The target is the bacterial bacillithiol system redox-active protein YtxJ: MNKLQSVEDLAEALHESIERPILLFKHSLTCPISTRALNELQSYLEHADSRISYKLITVQTARGVSDEAASKLRLTHQSPQAILVRNGREVWSASHFDITASALAEAIRRAVG

The starting design is an antibody Fv, made of a VH and a VL chain: VH: QVQLQESGPGLVAPSQSLSITCTVSGFSLTSYSVNWVRQPPGKGLEWLGMIVYYGDKVYNSALKSRLSISKDNSKSQVFLKMNSLHTDDTARYYCARSDQYGMDYWGQGTTVTVSS VL: DIVLTQSPASLSASVGETVTITCRASGNVDKELAWYQQKQGKSPQLLVYYASFLADGVPSRFSGSGSGTQYSLKINSLQPDDFGSYYCQHSYETITFGGGTKLEIK

This is the structural model for those sequences.
């Protein structure tokens, strides 16, 4: 899973979403629910669809990236938050307890299928 | 059984540095995050910072310039260093494990007195 | 940073009574709020996480509630072992504890 550490990294990821979908995951280091959601994502990644690129935004160390993602995608910031992006646009998102391995698998299957 | 135990210097002079070691057992530092929390005598709890199970760190913003947290996974130890001590840093210092539910296990704490 | 204000700061109550302690955040903490109990001379213990879920081993007479900026801890039918200090704590982007509420026997 690739960390986005600059707004330039985010711009490259959004550009990549024109050719292949990307999953952005916003993670909060201090939030126990974010830890649970990251574990769900990691469980999904054991059988990850290789047609999707997976990106991590850590709120505490990449706040500018997190803010820019919220602005560019026109989504209210949440953490944890999973955002599936295609053609520079959000096509699915989930936050908090809605982030499960099965929800991720279903959303990604729809985006590539 | 899950246990955390703090070990520190007891008495430290102002302007010196504080080093405290948290030794853990019953769980792996690669699976759980560890927090540092202090409590001045007769006062409330103050969070100092944490080291996440995969190594990222977060610090209390008011103390960030003086704090350093690190760990050695193979020795089951987490380290707190605080520079430029003041008498206001006198407190009981705790380490506490956290997971997806919060700080579920705490050490007994170690008292550090900053005095001339 | 978001500040947590607990009220009351101290409270006297009798065994068998029901009490409610409140925690008000200066900004939305989105239910990322926990409650801890600290008995005299002991380490804190987790009671409630994510505003309303009980930690393992916590009696059902404890309950947490709230959302946004306002949260509560309710203790039904106080037992002698419940006296001590209670702290709320949020984890929204950073970690901060409330100032505490001391619960004393009347």

The site on YtxJ includes the loop from S28 to C31 and the helical residues after it, P32, I33, T35, R36, L38 and N39. Another helical stretch supplies V59, Q60 and R63, while further loops supply H77 to P80, H96 and F97.

Numbering is sequential along each chain, with no antibody scheme. Binder residues are marked VH or VL, and unmarked residues belong to the target. All structures and changes in binding come from computational prediction, with nothing measured at the bench. Each variant is made from the best design so far, the parent, and compared with it.

The first variant changes M to I at position 50 and Y to T at position 101 in VH, with D to S at position 30 and E to Q at position 32 in VL. The starting design has no reliable placement on the target, so its contacts are unknown. Predicted binding is stronger, and the variant becomes the parent. VL Q32 lies against C31 and hydrogen-bonds to the S79 backbone. VH I50 grazes L29 and T30, VH T101 grazes P32, and VL S30 has no consistent partner. The glutamine is a plausible contributor, but the mutations share the credit.

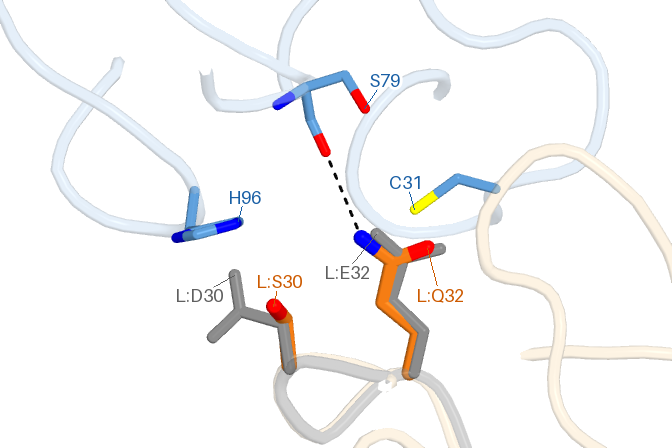
VL E to Q at position 32 and D to S at position 30, near C31, S79 and H96, with old side chains gray, new ones orange and target residues blue. Only one of the repeated predictions is pictured each time, with dashes for its possible hydrogen bonds; the text goes by what most predictions agree on, which may be fewer bonds.

Next come D to E at position 99 and T to S at position 101 in VH, where both old residues brush P32. VL changes Q to E at position 32, which meets C31 and S79, and T to G at position 94, which grazes T30. This variant ranks far lower and has no dependable pose. A charge beside the S79 backbone may be costly, though the mutations cannot be separated.

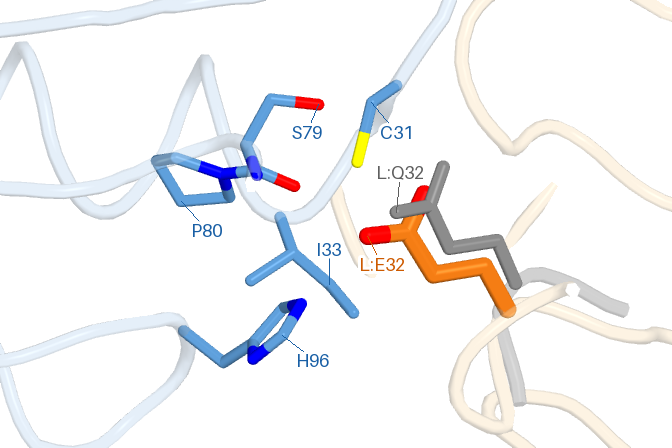
VL Q to E at position 32, with C31, S79 and H96.

Now take one of those mutations alone, T to G at position 94 of VL, removing the side chain from a residue that only skims T30. It is computed to be favorable and is kept. The glycine backbone hydrogen-bonds to T30, while VL E93 loses a backbone hydrogen bond to Q60. Glycine's flexibility may let CDR-L3 settle more comfortably against the target loop.

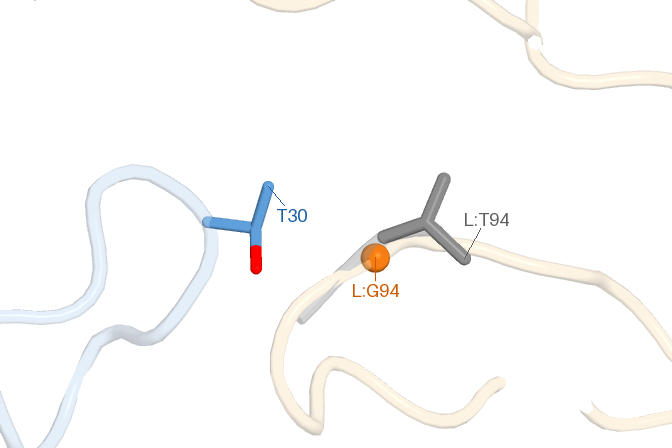
VL T to G at position 94, beside target T30.

VH G102 sits in light contact with P32. With G to L at position 102, predicted binding is much weaker, and the Fv can no longer be placed reliably. There may be no room for a side chain, or CDR-H3 may need a backbone shape that glycine allows.

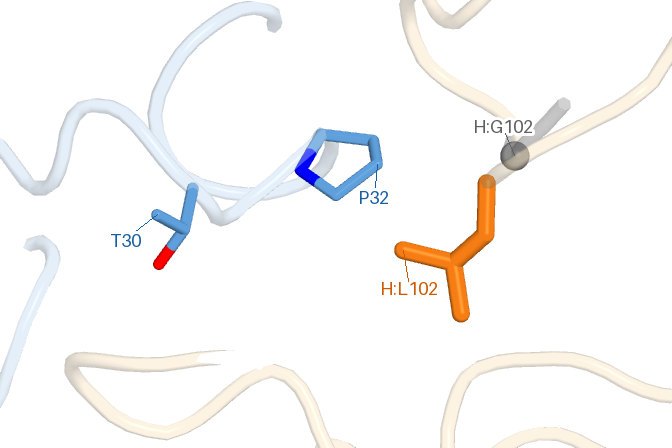
VH G to L at position 102, with target T30 and P32.

Consider Y to V at position 50 and I to H at position 95, both in VL. The tyrosine rests against I33 and F97, and the isoleucine against T30. The pair comes out far behind in the prediction, with no clear binding geometry. Valine may be too short to cover the nonpolar patch, and histidine may fit poorly where an aliphatic side chain sat.

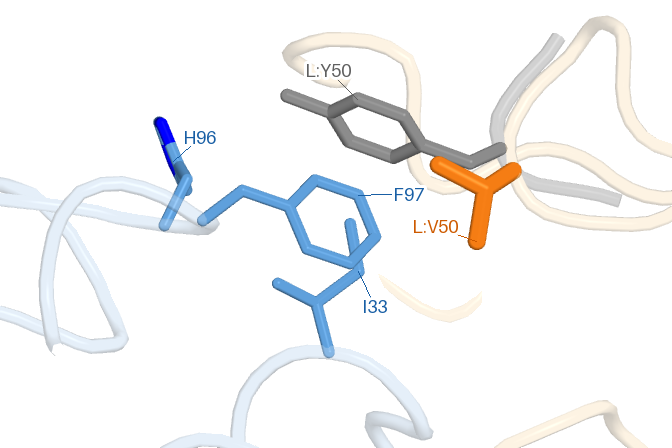
VL Y to V at position 50, with I33, H96 and F97.

Another VL variant makes Y to L at position 50, over I33 and F97, and Y to F at position 92, which lightly touches T30, H77 and S79. It ranks far lower, and its pose is uncertain. Leucine is nonpolar but lacks a flat ring, so shape may matter here, although the lost hydroxyl at VL position 92 could also contribute.

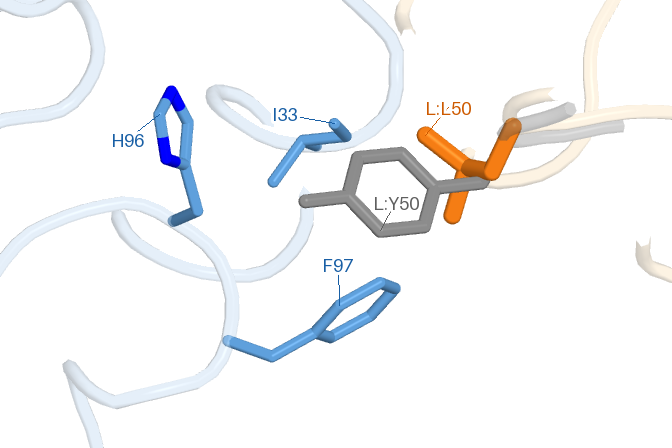
VL Y to L at position 50, with I33, H96 and F97.

Two charges enter VL with S to D at position 30 and Y to R at position 50. The serine brushes Q78 and H96, and the tyrosine covers I33 and F97. The combination is computed to be strongly unfavorable and yields no trustworthy complex. Burying arginine against nonpolar residues is a likely cost, with the aspartate's share unknown.

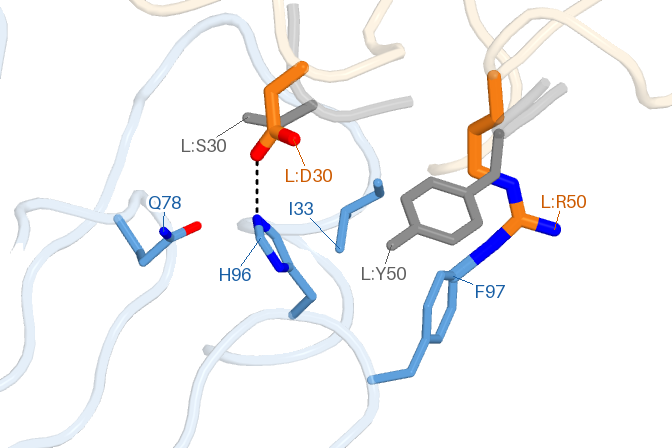
VL Y to R at position 50 and S to D at position 30, with I33, Q78, H96 and F97.

The same region of VL receives S to T at position 30, beside Q78 and H96, and F to L at position 53, which leans on F97. This variant comes out ahead in the prediction and becomes the parent. The threonine still only grazes its neighbors, and the leucine still meets F97, so the contacts do not explain the gain.

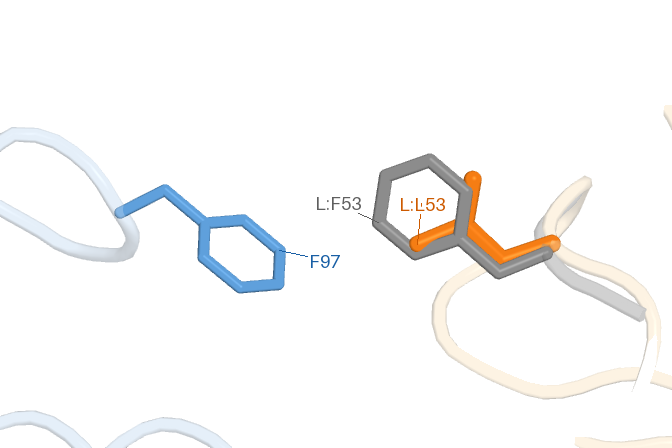
VL F to L at position 53, beside F97.

In VH, D to E at position 56 lengthens a residue lying against L29, and D to S at position 99 alters one that skims P32. Predicted binding is weaker. VH E56 keeps L29 and adds a salt bridge to K3, and VH S99 still skims P32. However, packing is lost between VH V58 and Q60 and between VL E93 and S79, which may outweigh the new ion pair.

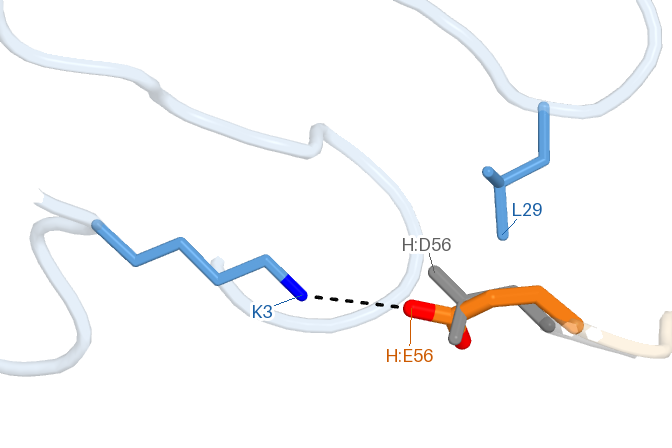
VH D to E at position 56, with K3 and L29.

The next variant has Y to F at position 54 and T to Y at position 101 in VH, plus Y to H at position 92 and G to T at position 94 in VL. In the parent, VH Y54 hydrogen-bonds to H27 and rests on L29, VH T101 grazes P32, VL Y92 grazes T30, H77 and S79, and the VL G94 backbone bonds to T30. The variant ranks far lower. VH F54 keeps L29 but loses H27, VH Y101 brushes P32 and R36, and VL H92 disengages. VL T94 retains the backbone bond, and VL E93 regains its bond to Q60. Glycine's earlier advantage therefore probably goes beyond that bond to T30, and reversing it may explain part of this loss.

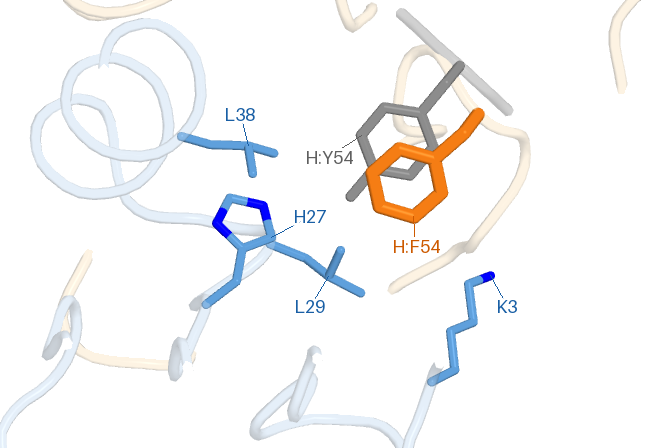
VH Y to F at position 54, with H27, L29 and L38.

VH K57 and VH T101 make glancing contact with L29 and P32, respectively. Changing K to I at position 57 and T to M at position 101 leaves the variant far behind in the prediction. The isoleucine has no steady partner, and the methionine only grazes P32. VH Q100 gains packing against T35 while VL E93 loses it against S79, suggesting an unhelpful shift across the interface.

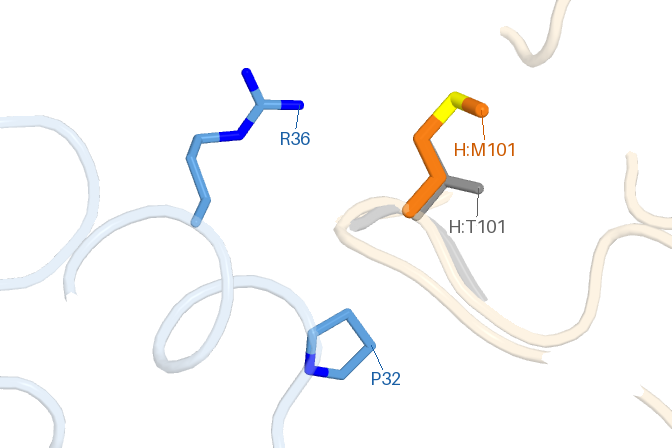
VH T to M at position 101, with P32 and R36.

Now pair V to L at position 52 of VH with I to E at position 95 of VL. The old residues press against L29 and T30, respectively. Predicted binding is much weaker, and no reliable pose emerges. A buried carboxylate beside T30 or crowding at L29 could be responsible.

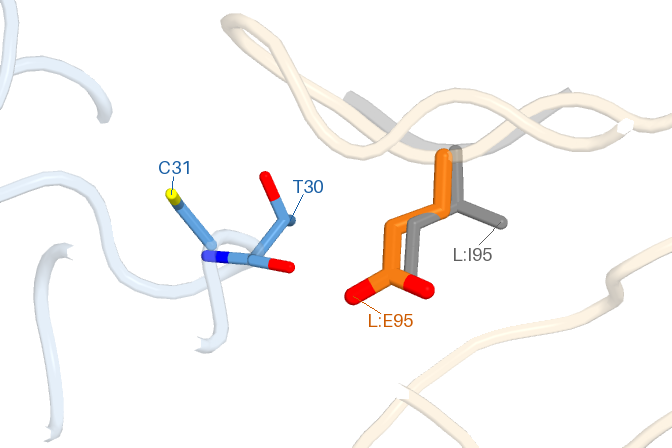
VL I to E at position 95, laid onto the parent's pose, with target T30 and C31.

A single VL mutation, Q to F at position 32, replaces the residue that contacts C31 and bonds to the S79 backbone. It is computed to be strongly unfavorable. The ring lies against C31, I33 and H96, and VH D56 gains a salt bridge to K3, but the hydrogen bond is gone and VL L53 loses its packing with F97. A well-placed amide seems worth more here than extra nonpolar surface.

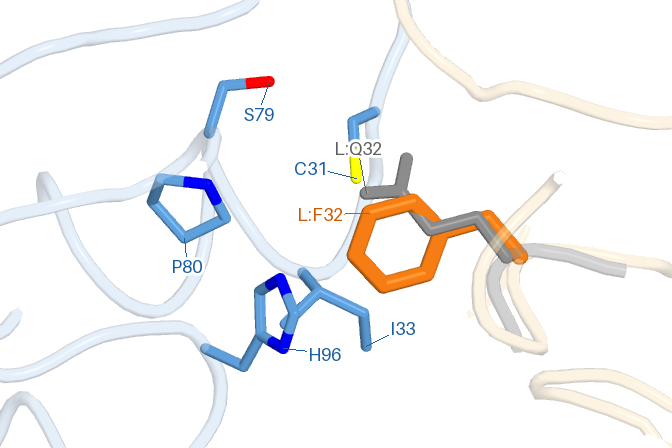
VL Q to F at position 32, with C31, I33, S79 and H96.

VL E93 forms a salt bridge with R63, hydrogen-bonds to H77 and S79, and fits against V59 and S79. With E to Q at position 93, the variant ranks far lower and cannot be placed with confidence. Glutamine is nearly the same size, so the missing negative charge and altered hydrogen bonding are the likely causes.

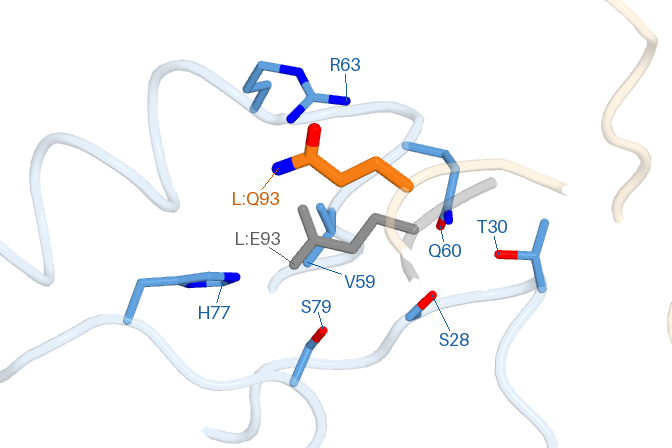
VL E to Q at position 93, with V59, R63, H77 and S79.

In VH, T to Y at position 101 joins G to L at position 102, both replacing residues that brush P32. Predicted binding is much weaker, with the pose unresolved. The leucine alone gives a similar result, so this says little about the tyrosine.

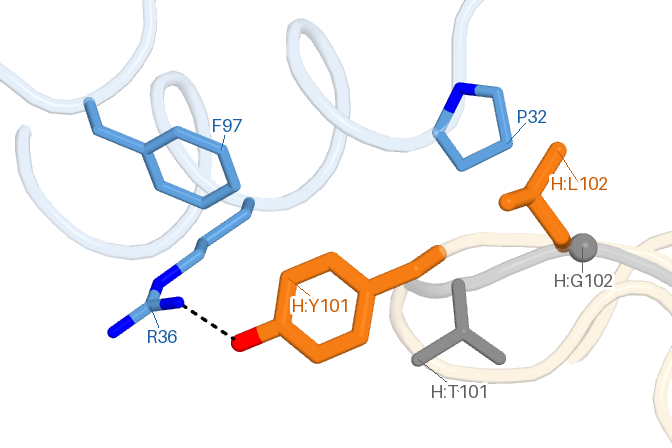
VH T to Y at position 101 and G to L at position 102, with P32, R36 and F97.

Next, D to G at position 99 of VH, at the edge of P32, accompanies Y to F at position 50 of VL, over I33 and F97. Predicted binding is essentially unchanged, and the parent stays. The glycine grazes P32 and T35, while the phenylalanine covers I33, H96 and F97. The ring appears to matter more than its hydroxyl.

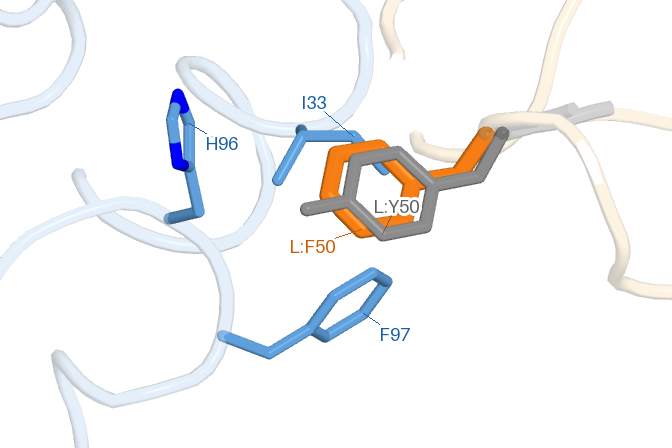
VL Y to F at position 50, with I33, H96 and F97.

Another variant combines Y to M at position 54 and D to S at position 99 in VH. The tyrosine bonds to H27 and rests on L29, and the aspartate skims P32. This variant ranks higher and becomes the parent. The methionine makes no consistent contact, and the serine still just skims P32, leaving the improvement unexplained by their contacts.

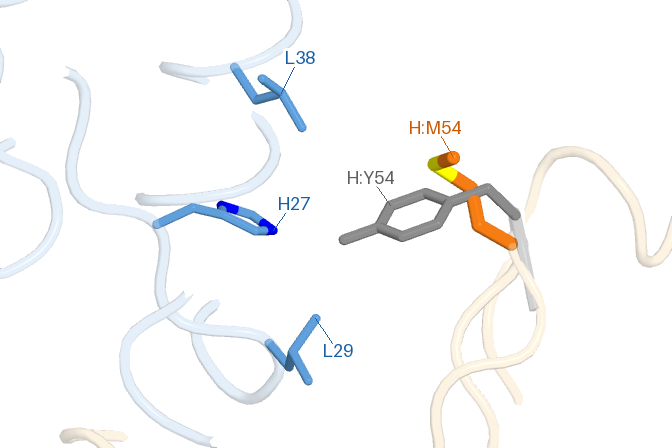
VH Y to M at position 54, with H27, L29 and L38.

From this parent, VH changes S to E at position 99, which grazes P32. VL changes T to D at position 30, L to F at position 33 and I to V at position 95. VL T30 packs against and hydrogen-bonds to H96, VL L33 has no steady target contact, and VL I95 meets target T30. The variant comes out behind in the prediction. VH E99 gains a hydrogen bond to N39, but VL D30 keeps only the packing with H96. VL V95 still meets target T30, and VL F33 stays off the target. The lost hydrogen bond or added bulk within VL may account for the decline.

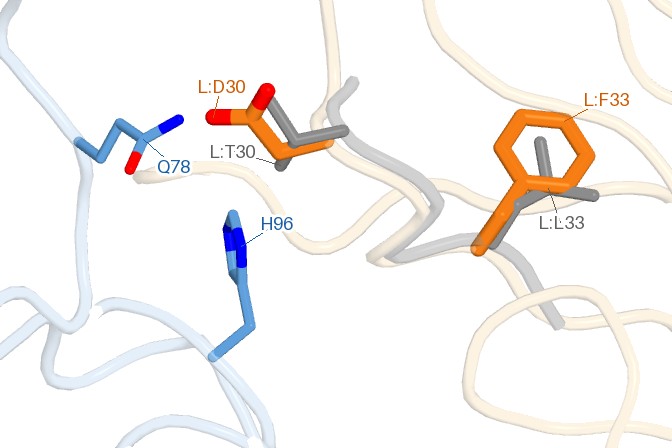
VL T to D at position 30 and L to F at position 33, with Q78 and H96.

The best design carries I50, M54, S99 and T101 in VH, and T30, Q32, L53 and G94 in VL. It has a confidently modelled interface and far stronger predicted binding than the start: VH: QVQLQESGPGLVAPSQSLSITCTVSGFSLTSYSVNWVRQPPGKGLEWLGIIVYMGDKVYNSALKSRLSISKDNSKSQVFLKMNSLHTDDTARYYCARSSQTGMDYWGQGTTVTVSS VL: DIVLTQSPASLSASVGETVTITCRASGNVTKQLAWYQQKQGKSPQLLVYYASLLADGVPSRFSGSGSGTQYSLKINSLQPDDFGSYYCQHSYEGITFGGGTKLEIK

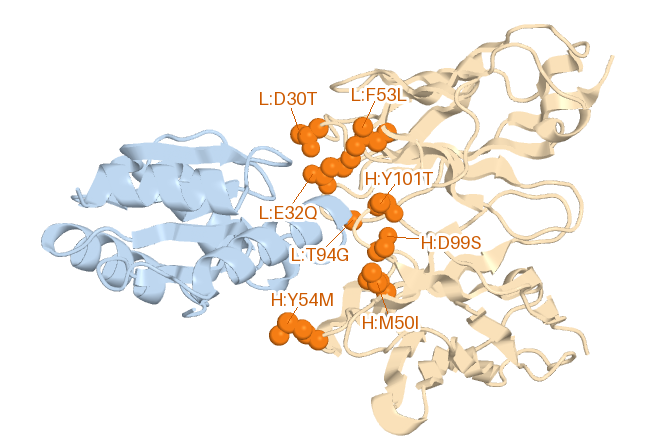
The final complex, with the target pale blue, the binder pale orange and side chains that differ from the start as orange spheres.

Against this target, the predictions favor an interface carried mainly by VL. The clearest preferences are glutamate at VL position 93, facing R63, H77 and S79, glutamine at VL position 32, reaching the S79 backbone, and glycine at VL position 94. The backbones of VL S91 and VL G94 bond to target T30, with nonpolar VL I95 alongside. Combined mutations suggest an aromatic ring at VL position 50 over I33, H96 and F97, leucine at VL position 53 against F97, and neutral threonine at VL position 30 beside H96.

In VH, V52, D56 and V58 surround target L29, and VH Q100 meets R36. The predictions favor glycine at VH position 102 and, less certainly, threonine at VH position 101. They disfavor bulk at VH position 102, phenylalanine at VL position 32 and loss of the charge at VL position 93. Variants that introduce charge at VL positions 30, 32, 50 or 95 also rank lower, though always alongside other mutations. An added salt bridge to K3 does not make up for disturbed VL contacts in either variant that gains it.